A binder for the DUF4177 domain-containing protein from Roseobacteraceae faces a surface of mixed chemistry, where acidic and basic side chains lie among hydrophobic ones on helix and strand. The problem is to cover the greasy parts without burying a polar group that has no partner. The binder here is a nanobody, numbered sequentially along its chain, as is the target. All structures and changes in binding come from computer prediction, with nothing measured in a laboratory.

Target sequence: MKQFENEVMTFKNGSARDGVKMRDTLSELGLAGWEVVSVVPCDLGSRELMVFLKRELDEAAASQEDAA

Starting nanobody: QVQLQESGGGLVQAGGSLRLSCAASGNTRSILVMGWYRQAPGKERELVASISLRGRANYADSVKGRFTISRDNAKNTVYLQMNSLKPEDTAVYYCAAADLLRGTIYDLEESDYDYWGQGTQVTVSS

This is the structural model for those sequences.
């Protein structure tokens, strides 16, 4: 049975530079197996974005996590 | 939880080299940035170098060109190659690791690092 971890992050959304920082951070998370599920604004002005992520647990990582 | 274990510290003459290692164990899949801080007697702890999963490295100005940070993701280990050592490099060196799920990789401060090693002493004699 596939199992998933879930995480939530916030990102600033006020400039093109904020977009570059977000892209680069999501790229790091992608190497760690995180997939973006959805993005929602934190407020009416959309100055921050809430990003929902999931990552599939692999068999080796699941075994190690059970020990903790 | 993540445990960090430093090794490679010691006494070296000015102009010499040392290589520090830091092995991470535990829930290492949550770690996106690893790095090194140092604290000399009577001084504040300062960033020396950091490195992301993709290999993006940052260095303090005082060590640029002399120190190189690298990371072996398969071994969950970060290294600091310290060349052309000076007496001013004398400090306790701490390995640190951050879970970036609270923010971006660009704006990390010391307080953003969740996990810390016990430190290893580096002493550079003149």
């Amino acid at each position: 049975m596939k199992q998933f971890e879930n995480e939530v992050m916030t990102f600033k959304n006020g400039s093109a530079r904020d977009g570059v920082k977000m892209r680069d951070t999501l790229s790091e998370l992608g190497l760690a197996g995180w997939e973006v599920v959805s993005v929602v604004p934190c407020d009416l002005g959309s100055r921050e974005l809430m990003v929902f992520l999931k990552r599939e647990l692999d068999e080796a990582a699941a075994s190690q996590e059970d020990a903790a | 939880q993540v445990q960090l274990q430093e090794s490679g510290g010691g006494l070296v003459q000015a102009g010499g080299s040392l290589r520090l290692s830091c092995a991470a164990s535990g829930n290492t899949r949550s770690i996106l940035v690893m790095g090194w801080y140092r604290q000399a007697p009577g001084k504040e702890r300062e960033l020396v170098a950091s490195i992301s999963l993709r290999g993006r490295a940052n260095y303090a100005d005082s060590v640029k060109g002399r120190f190189t940070i690298s990371r072996d993701n398969a071994k969950n280990t970060v290294y600091l190659q310290m060349n052309s050592l000076k007496p001013e490099d004398t400090a306790v060196y701490y390995c640190a690791a951050a879970d970036l799920l609270r923010g971006t990789i660009y704006d990390l401060e010391e307080s953003d690092y969740d996990y810390w090693g016990q430190g290893t002493q580096v002493t550079v004699s003149s």

Every change is made in the binder, and each variant is compared with the parent sequence, the best design up to that point.

Variant 1 changes V to P at position 33 (CDR1) and I to P at position 105 (CDR3). V33 has no steady contact, while I105 lies against target E28 and hydrogen-bonds through its backbone to target T25. Is predicted binding gained or reduced?

Result: Greatly reduced, with no reliable model of the complex. Proline lacks an amide hydrogen and restricts the backbone, so either change could distort its loop.

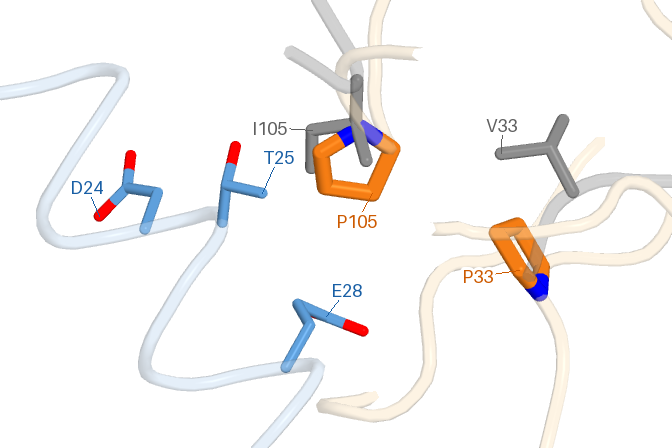
Binder changes I to P at 105 and V to P at 33 with target D24, T25 and E28; old side chains are gray, new ones orange and target residues blue. In every panel, a dashed line is a polar contact in that particular model; a bond that most other predictions lack is treated as absent in the text.

Variant 2 changes R to Q at position 29 (CDR1) and D to L at position 107 (CDR3). R29 forms a salt bridge with target E5 and touches target R55, E56 and A61; D107 pairs with target K21. True or false: the variant is predicted to bind less tightly than the parent sequence.

Result: True, and its placement becomes uncertain. Neither replacement can form a salt bridge, a plausible cost that cannot be divided between them.

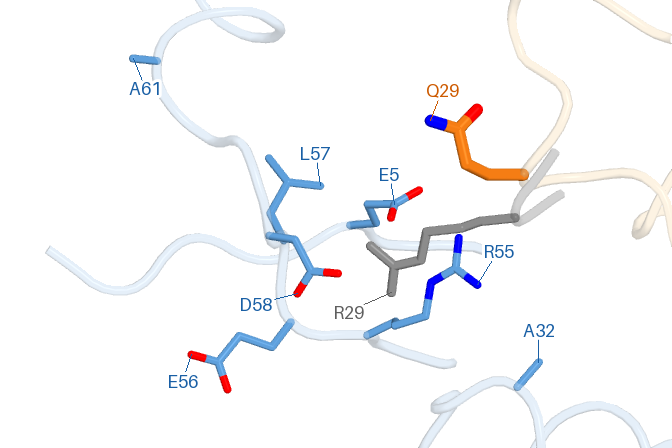
R to Q at 29, with target residues including E5, R55 and E56.

Variant 3 changes L to F at position 53 and R to K at position 54 (both CDR2), and L to Y at position 100 (CDR3). The backbones of L53 and R54 hydrogen-bond to target E28, and their contacts span target S27 to A32. L100 grazes target M9. Do these changes make a better predicted binder?

Result: No, a worse one, with no dependable docking. The two aromatic rings may be too bulky.

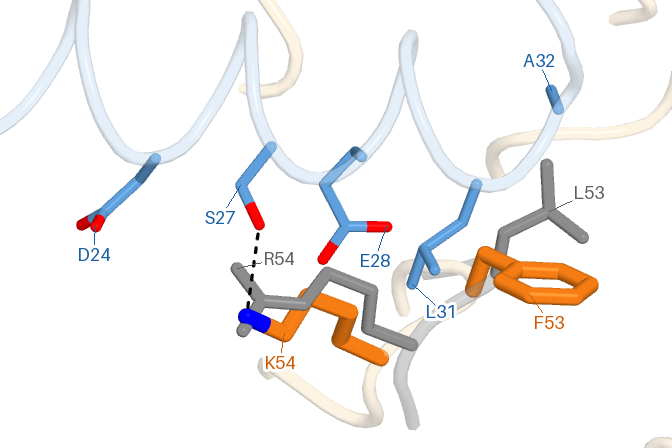
R to K at 54 and L to F at 53, near target S27, E28, L31 and A32.

Variant 4 changes S to I at position 52 (CDR2) and D to N at position 107. S52 hydrogen-bonds to target E28, and D107 pairs with target K21. Does this render the binder less effective in the model?

Result: Yes, less effective, and no clear arrangement emerges. Isoleucine offers the carboxylate no hydroxyl, and asparagine offers the lysine no charge; either loss could matter.

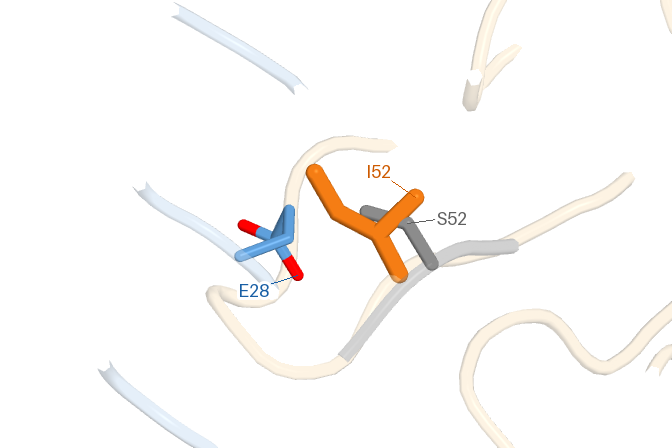
S to I at 52, beside target E28.

Variant 5 changes D to N at position 99 and S to E at position 111, both CDR3 residues without steady target contact. Is computed binding gained or reduced?

Result: Gained, and this becomes the parent sequence. Neither new residue settles against the target, so contacts do not explain the gain. An effect on loop shape is possible.

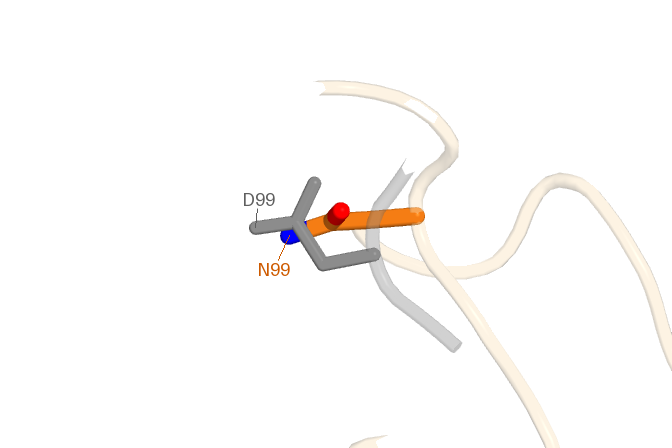
D to N at 99, with no target residue close enough to draw.

Variant 6 changes S to D at position 52 and R to L at position 56, both in CDR2. S52 touches and hydrogen-bonds to target E28; R56 has no lasting contact. True or false: the variant is expected to bind less tightly than the parent sequence.

Result: True, by a wide margin, and the model cannot place it confidently. Aspartate would set one negative charge against another, a likely problem, though the change at 56 may contribute.

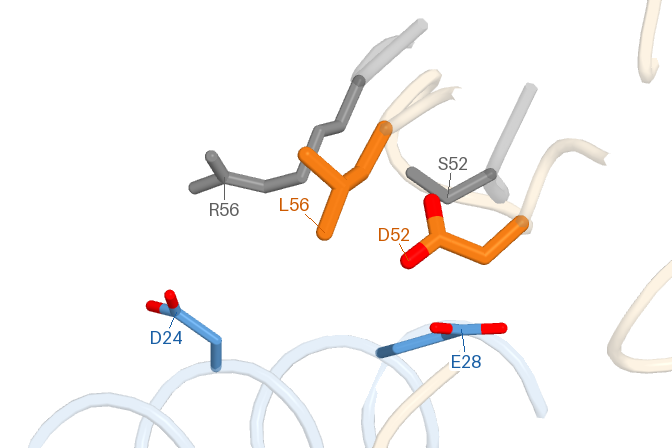
S to D at 52 and R to L at 56, with target D24 and E28.

Variant 7 changes R to D at position 29 and N to L at position 99. R29 now forms a salt bridge with target D58 and hydrogen-bonds with target R55 and E56, while N99 has no steady contact. Is this a better binder in the prediction?

Result: No, it is about the same, and the parent sequence stays. D29 sits near the like charge of target D58, L99 makes no steady contact, and binder D107 loses target K21. A new hydrogen bond from binder S30 to target R55 may compensate. The arginine's contacts appear replaceable in this setting.

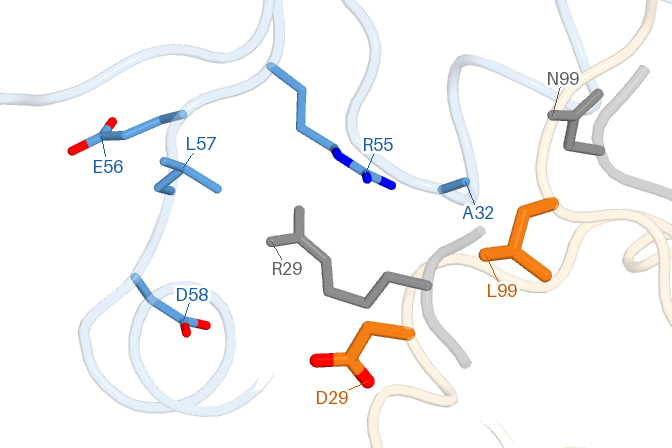
R to D at 29 and N to L at 99, with target residues including R55, E56 and D58.

Variant 8 changes L to Y at position 32 (CDR1) and T to Q at position 104 (CDR3). L32 rests on target L29, and T104 on target F11 and K21. Do these changes render the modelled binder less effective?

Result: Yes, far less, with no trustworthy complex. Both replacements are larger and carry polar tips, which may fit these packed sites poorly.

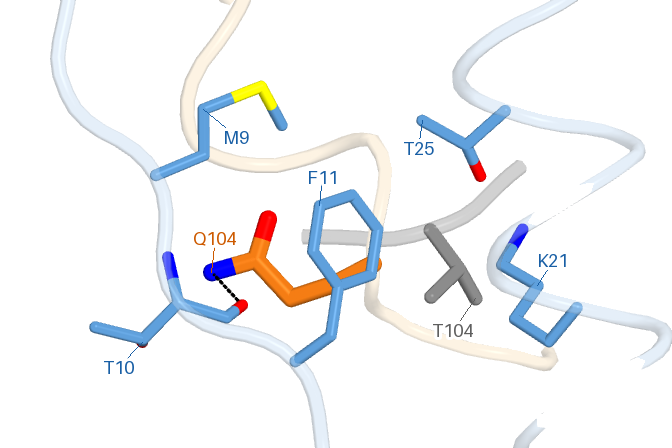
T to Q at 104, near target M9, F11, K21 and T25.

Variant 9 changes L to D at position 53 and R to N at position 54. Both old residues touch target L31 and bond through their backbones to target E28; L53 also covers target A32. Is predicted binding gained or reduced?

Result: Sharply reduced, and the docking is unresolved. A plausible cause is aspartate, which trades hydrophobic cover for a negative charge near target E28.

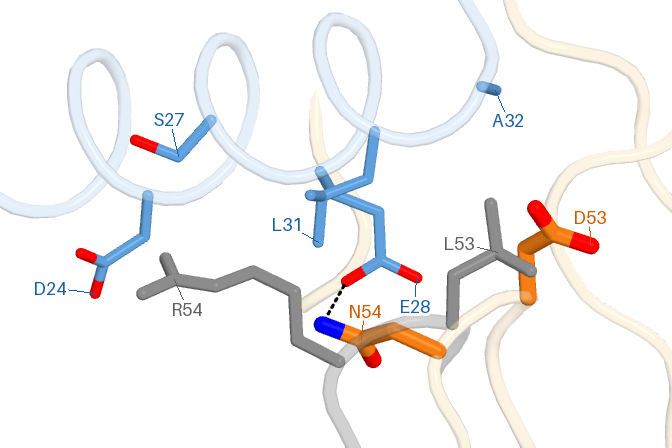
R to N at 54 and L to D at 53, near target E28, L31 and A32.

Variant 10 changes L to P at position 53 and R to W at position 54, the same pair that holds target E28 by its backbone. True or false: computed binding is weaker than for the parent sequence.

Result: True, much weaker, with no convincing placement. Proline cannot donate a backbone hydrogen bond to a carboxylate, and tryptophan may crowd the helix.

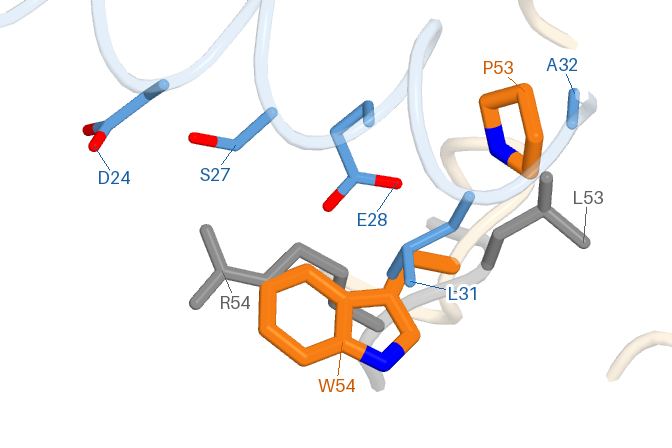
R to W at 54 and L to P at 53, near target E28, L31 and A32.

Variant 11 changes L to S at position 101, T to I at position 104 and I to L at position 105, all in CDR3. L101 contacts target M9, T104 contacts target F11 and K21, and I105 contacts target T25 and E28. Does this make a better predicted binder?

Result: No, a far worse one, whose position is uncertain. Serine gives up hydrophobic surface, and the other changes alter shape, so the loop may no longer fit.

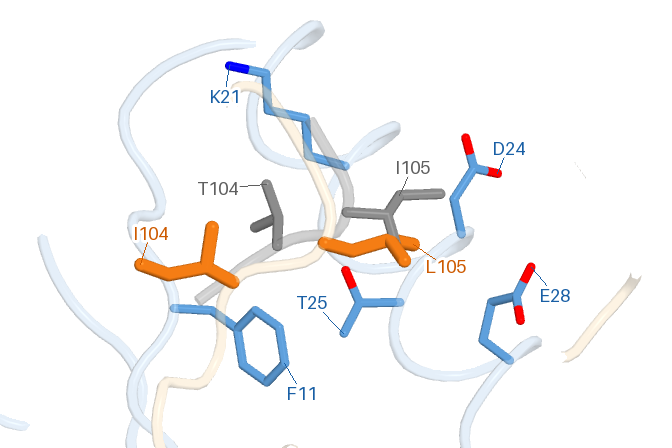
I to L at 105 and T to I at 104, with target F11, K21, T25 and E28.

Variant 12 changes L to Y at position 101 and T to L at position 104. The old side chains lie against target M9 and against target F11 and K21, respectively. Is the binder rendered less effective in the model?

Result: Yes, far less, and no firm complex is predicted. Every replacement so far at 104 is larger than threonine, suggesting limited room, though none is tested alone.

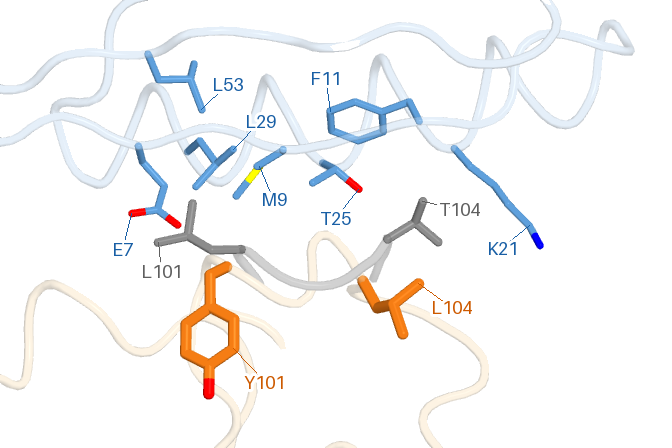
L to Y at 101 and T to L at 104, with target residues including M9, F11 and L29.

Variant 13 changes S to D at position 30 (CDR1), S to T at position 52 and R to S at position 54. S30 brushes target R55, S52 hydrogen-bonds to target E28, and R54 lies across target S27, E28 and L31. Is predicted binding gained or reduced?

Result: Gained, and all three changes pass into the parent sequence. D30 forms a salt bridge with target R55, T52 keeps its hydrogen bond, and S54 adds a side-chain bond to target E28 alongside its backbone one. Binder R56 also pairs with that glutamate. Better pairing of charged groups probably helps, but no single change can take the credit.

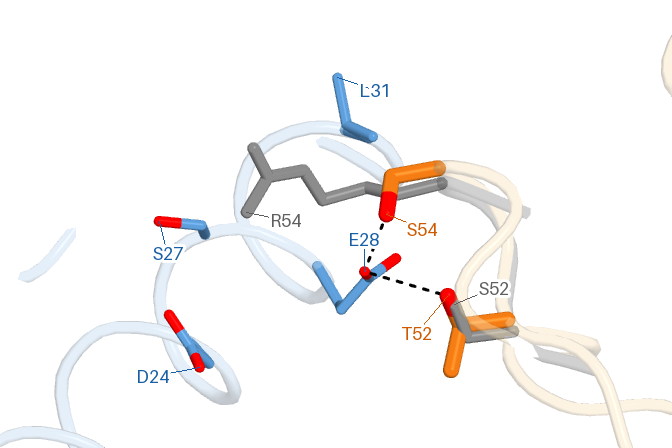
R to S at 54 and S to T at 52, with target D24, S27, E28 and L31.

Variant 14 changes R to I at position 56 and G to V at position 103 (CDR3). R56 now forms salt bridges with target D24 and E28, while G103 skims target M9 and T25. True or false: the variant is predicted to bind less tightly than the parent sequence.

Result: False; it is predicted to bind more tightly and becomes the parent sequence. I56 only grazes target E28, and V103 touches as lightly as glycine did, so contacts do not account for this. Exposed salt bridges may be worth little, and valine might stiffen the loop.

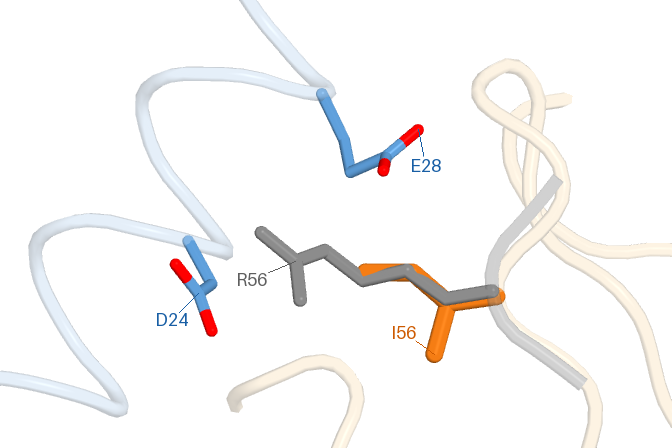
R to I at 56, with target D24 and E28.

Variant 15 changes G to Q at position 26 (CDR1) and V to L at position 103. G26 has a faint contact with target Q64, as V103 does with target M9 and T25. Does this make a better binder by computation?

Result: No, a worse one. The same faint contacts persist and offer no explanation; the loops' backbone preferences might be involved.

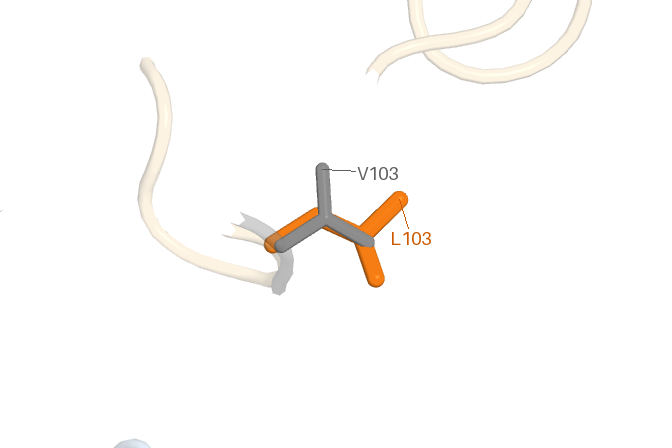
V to L at 103, with no target residue close enough to draw.

Variant 16 changes L to I at position 32 and S to R at position 54. L32 rests on target L29, and S54 holds target E28 by both backbone and side chain. Do these changes render the predicted binder less effective?

Result: Yes, less effective. I32 touches target E28 and L29, and R54 regains its packing on the helix, but the side-chain hydrogen bond disappears and binder I105 loses target E28. A short hydroxyl may serve better here than a long positive side chain, although the change at 32 clouds the comparison.

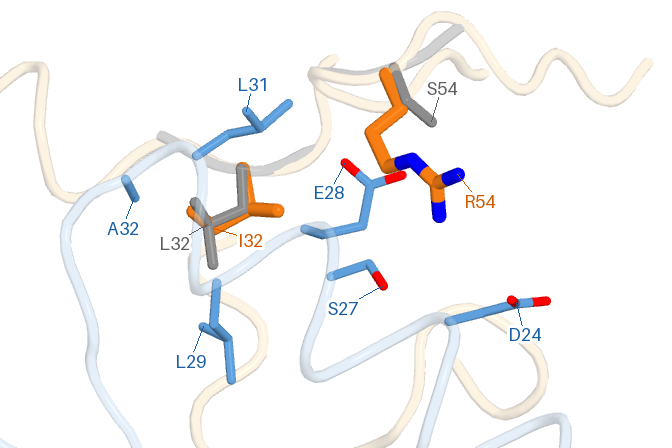
S to R at 54 and L to I at 32, with target residues including E28, L29 and L31.

Variant 17 changes G to Y at position 26 and T to Y at position 52. G26 lightly touches target Q64, and T52 hydrogen-bonds to target E28. Is modelled binding gained or reduced?

Result: Reduced. Y26 finds no steady partner, and Y52 touches target E28 without bonding to it, probably because its hydroxyl sits too far out. Binder I105 gains contact with target T25, but binder D30 loses its salt bridge to target R55.

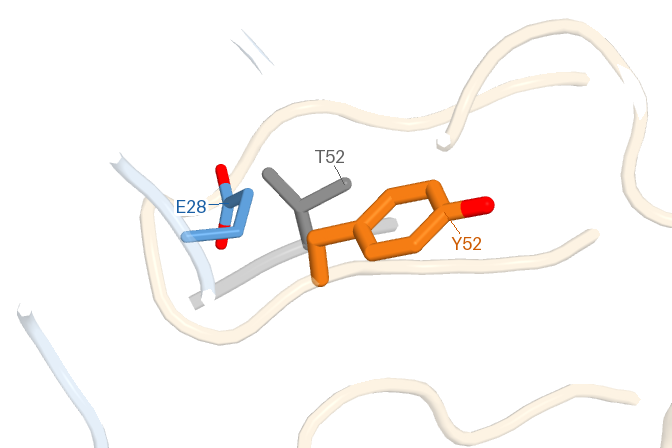
T to Y at 52, beside target E28.

Variant 18 changes R to K at position 29 and L to G at position 32. R29 engages target R55, E56 and D58, and L32 covers target L29. True or false: the variant is expected to bind less tightly than the parent sequence.

Result: True, far less tightly. K29 keeps target R55 and pairs with target E5, while G32 makes no steady contact. Binder L100 moves onto target L29, and binder T104 and I105 lose their packing on target K21 and bond to target T25, respectively. Since variant 7 tolerates losing the arginine, the missing leucine is the likelier cause.

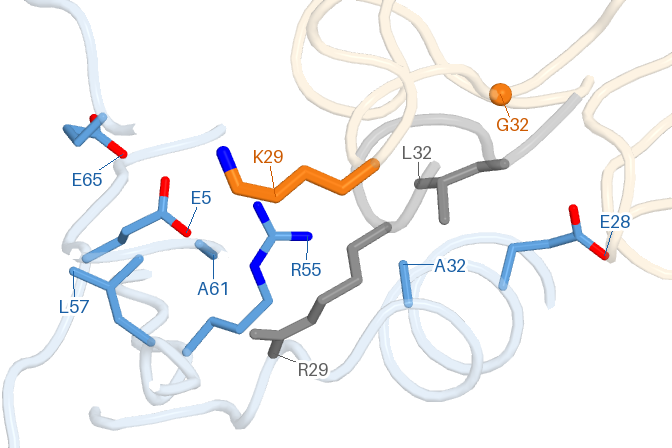
R to K at 29 and L to G at 32, with target residues including E5, E28, A32 and R55.

Variant 19 changes S to G at position 54 and D to L at position 107. S54 bonds to target E28 through side chain and backbone, and D107 pairs with target K21. Does this make a better predicted binder?

Result: No, a far worse one. G54 keeps only the backbone bond, and L107 has no steady contact. Binder T104 again loses target K21, and binder I105 its bond to target T25, suggesting that removing these polar anchors shifts CDR3.

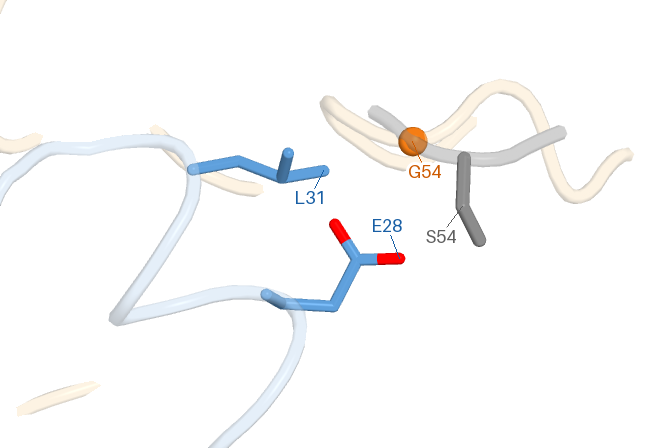
S to G at 54, with target E28 and L31.

The best design overall is variant 14, which carries D30, T52, S54, I56, N99, V103 and E111. It is predicted to bind far better than the starting nanobody, with moderate confidence in the modelled interface.

Final sequence: QVQLQESGGGLVQAGGSLRLSCAASGNTRDILVMGWYRQAPGKERELVASITLSGIANYADSVKGRFTISRDNAKNTVYLQMNSLKPEDTAVYYCAAANLLRVTIYDLEEEDYDYWGQGTQVTVSS

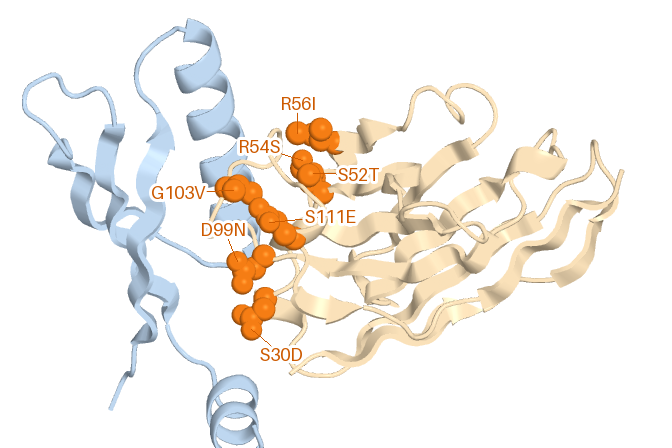
The final complex, with the target pale blue, the binder pale orange and side chains that differ from the start as orange spheres.

The predictions favor a binder that surrounds target E28 with hydrogen bonds, from small hydroxyl side chains at binder positions 52 and 54 and from the backbone at 53 and 54. They favor leucines at binder positions 32, 53 and 101 to cover target L29, L31, A32 and W34. In CDR3, a compact T104 meets target F11, I105 holds target T25 by its backbone, and Y106, never varied, bonds to target D24. Acidic side chains at binder positions 30 and 107 suit target R55 and K21, while arginine appears dispensable at 29 and 56.

Because changes are always made in groups, these preferences remain inferences. With that caution, the predictions argue against negative charge at binder positions 52 and 53, proline at 53 or 105, added bulk at 52 or 104, removing the side chain at 32, and neutralizing D107.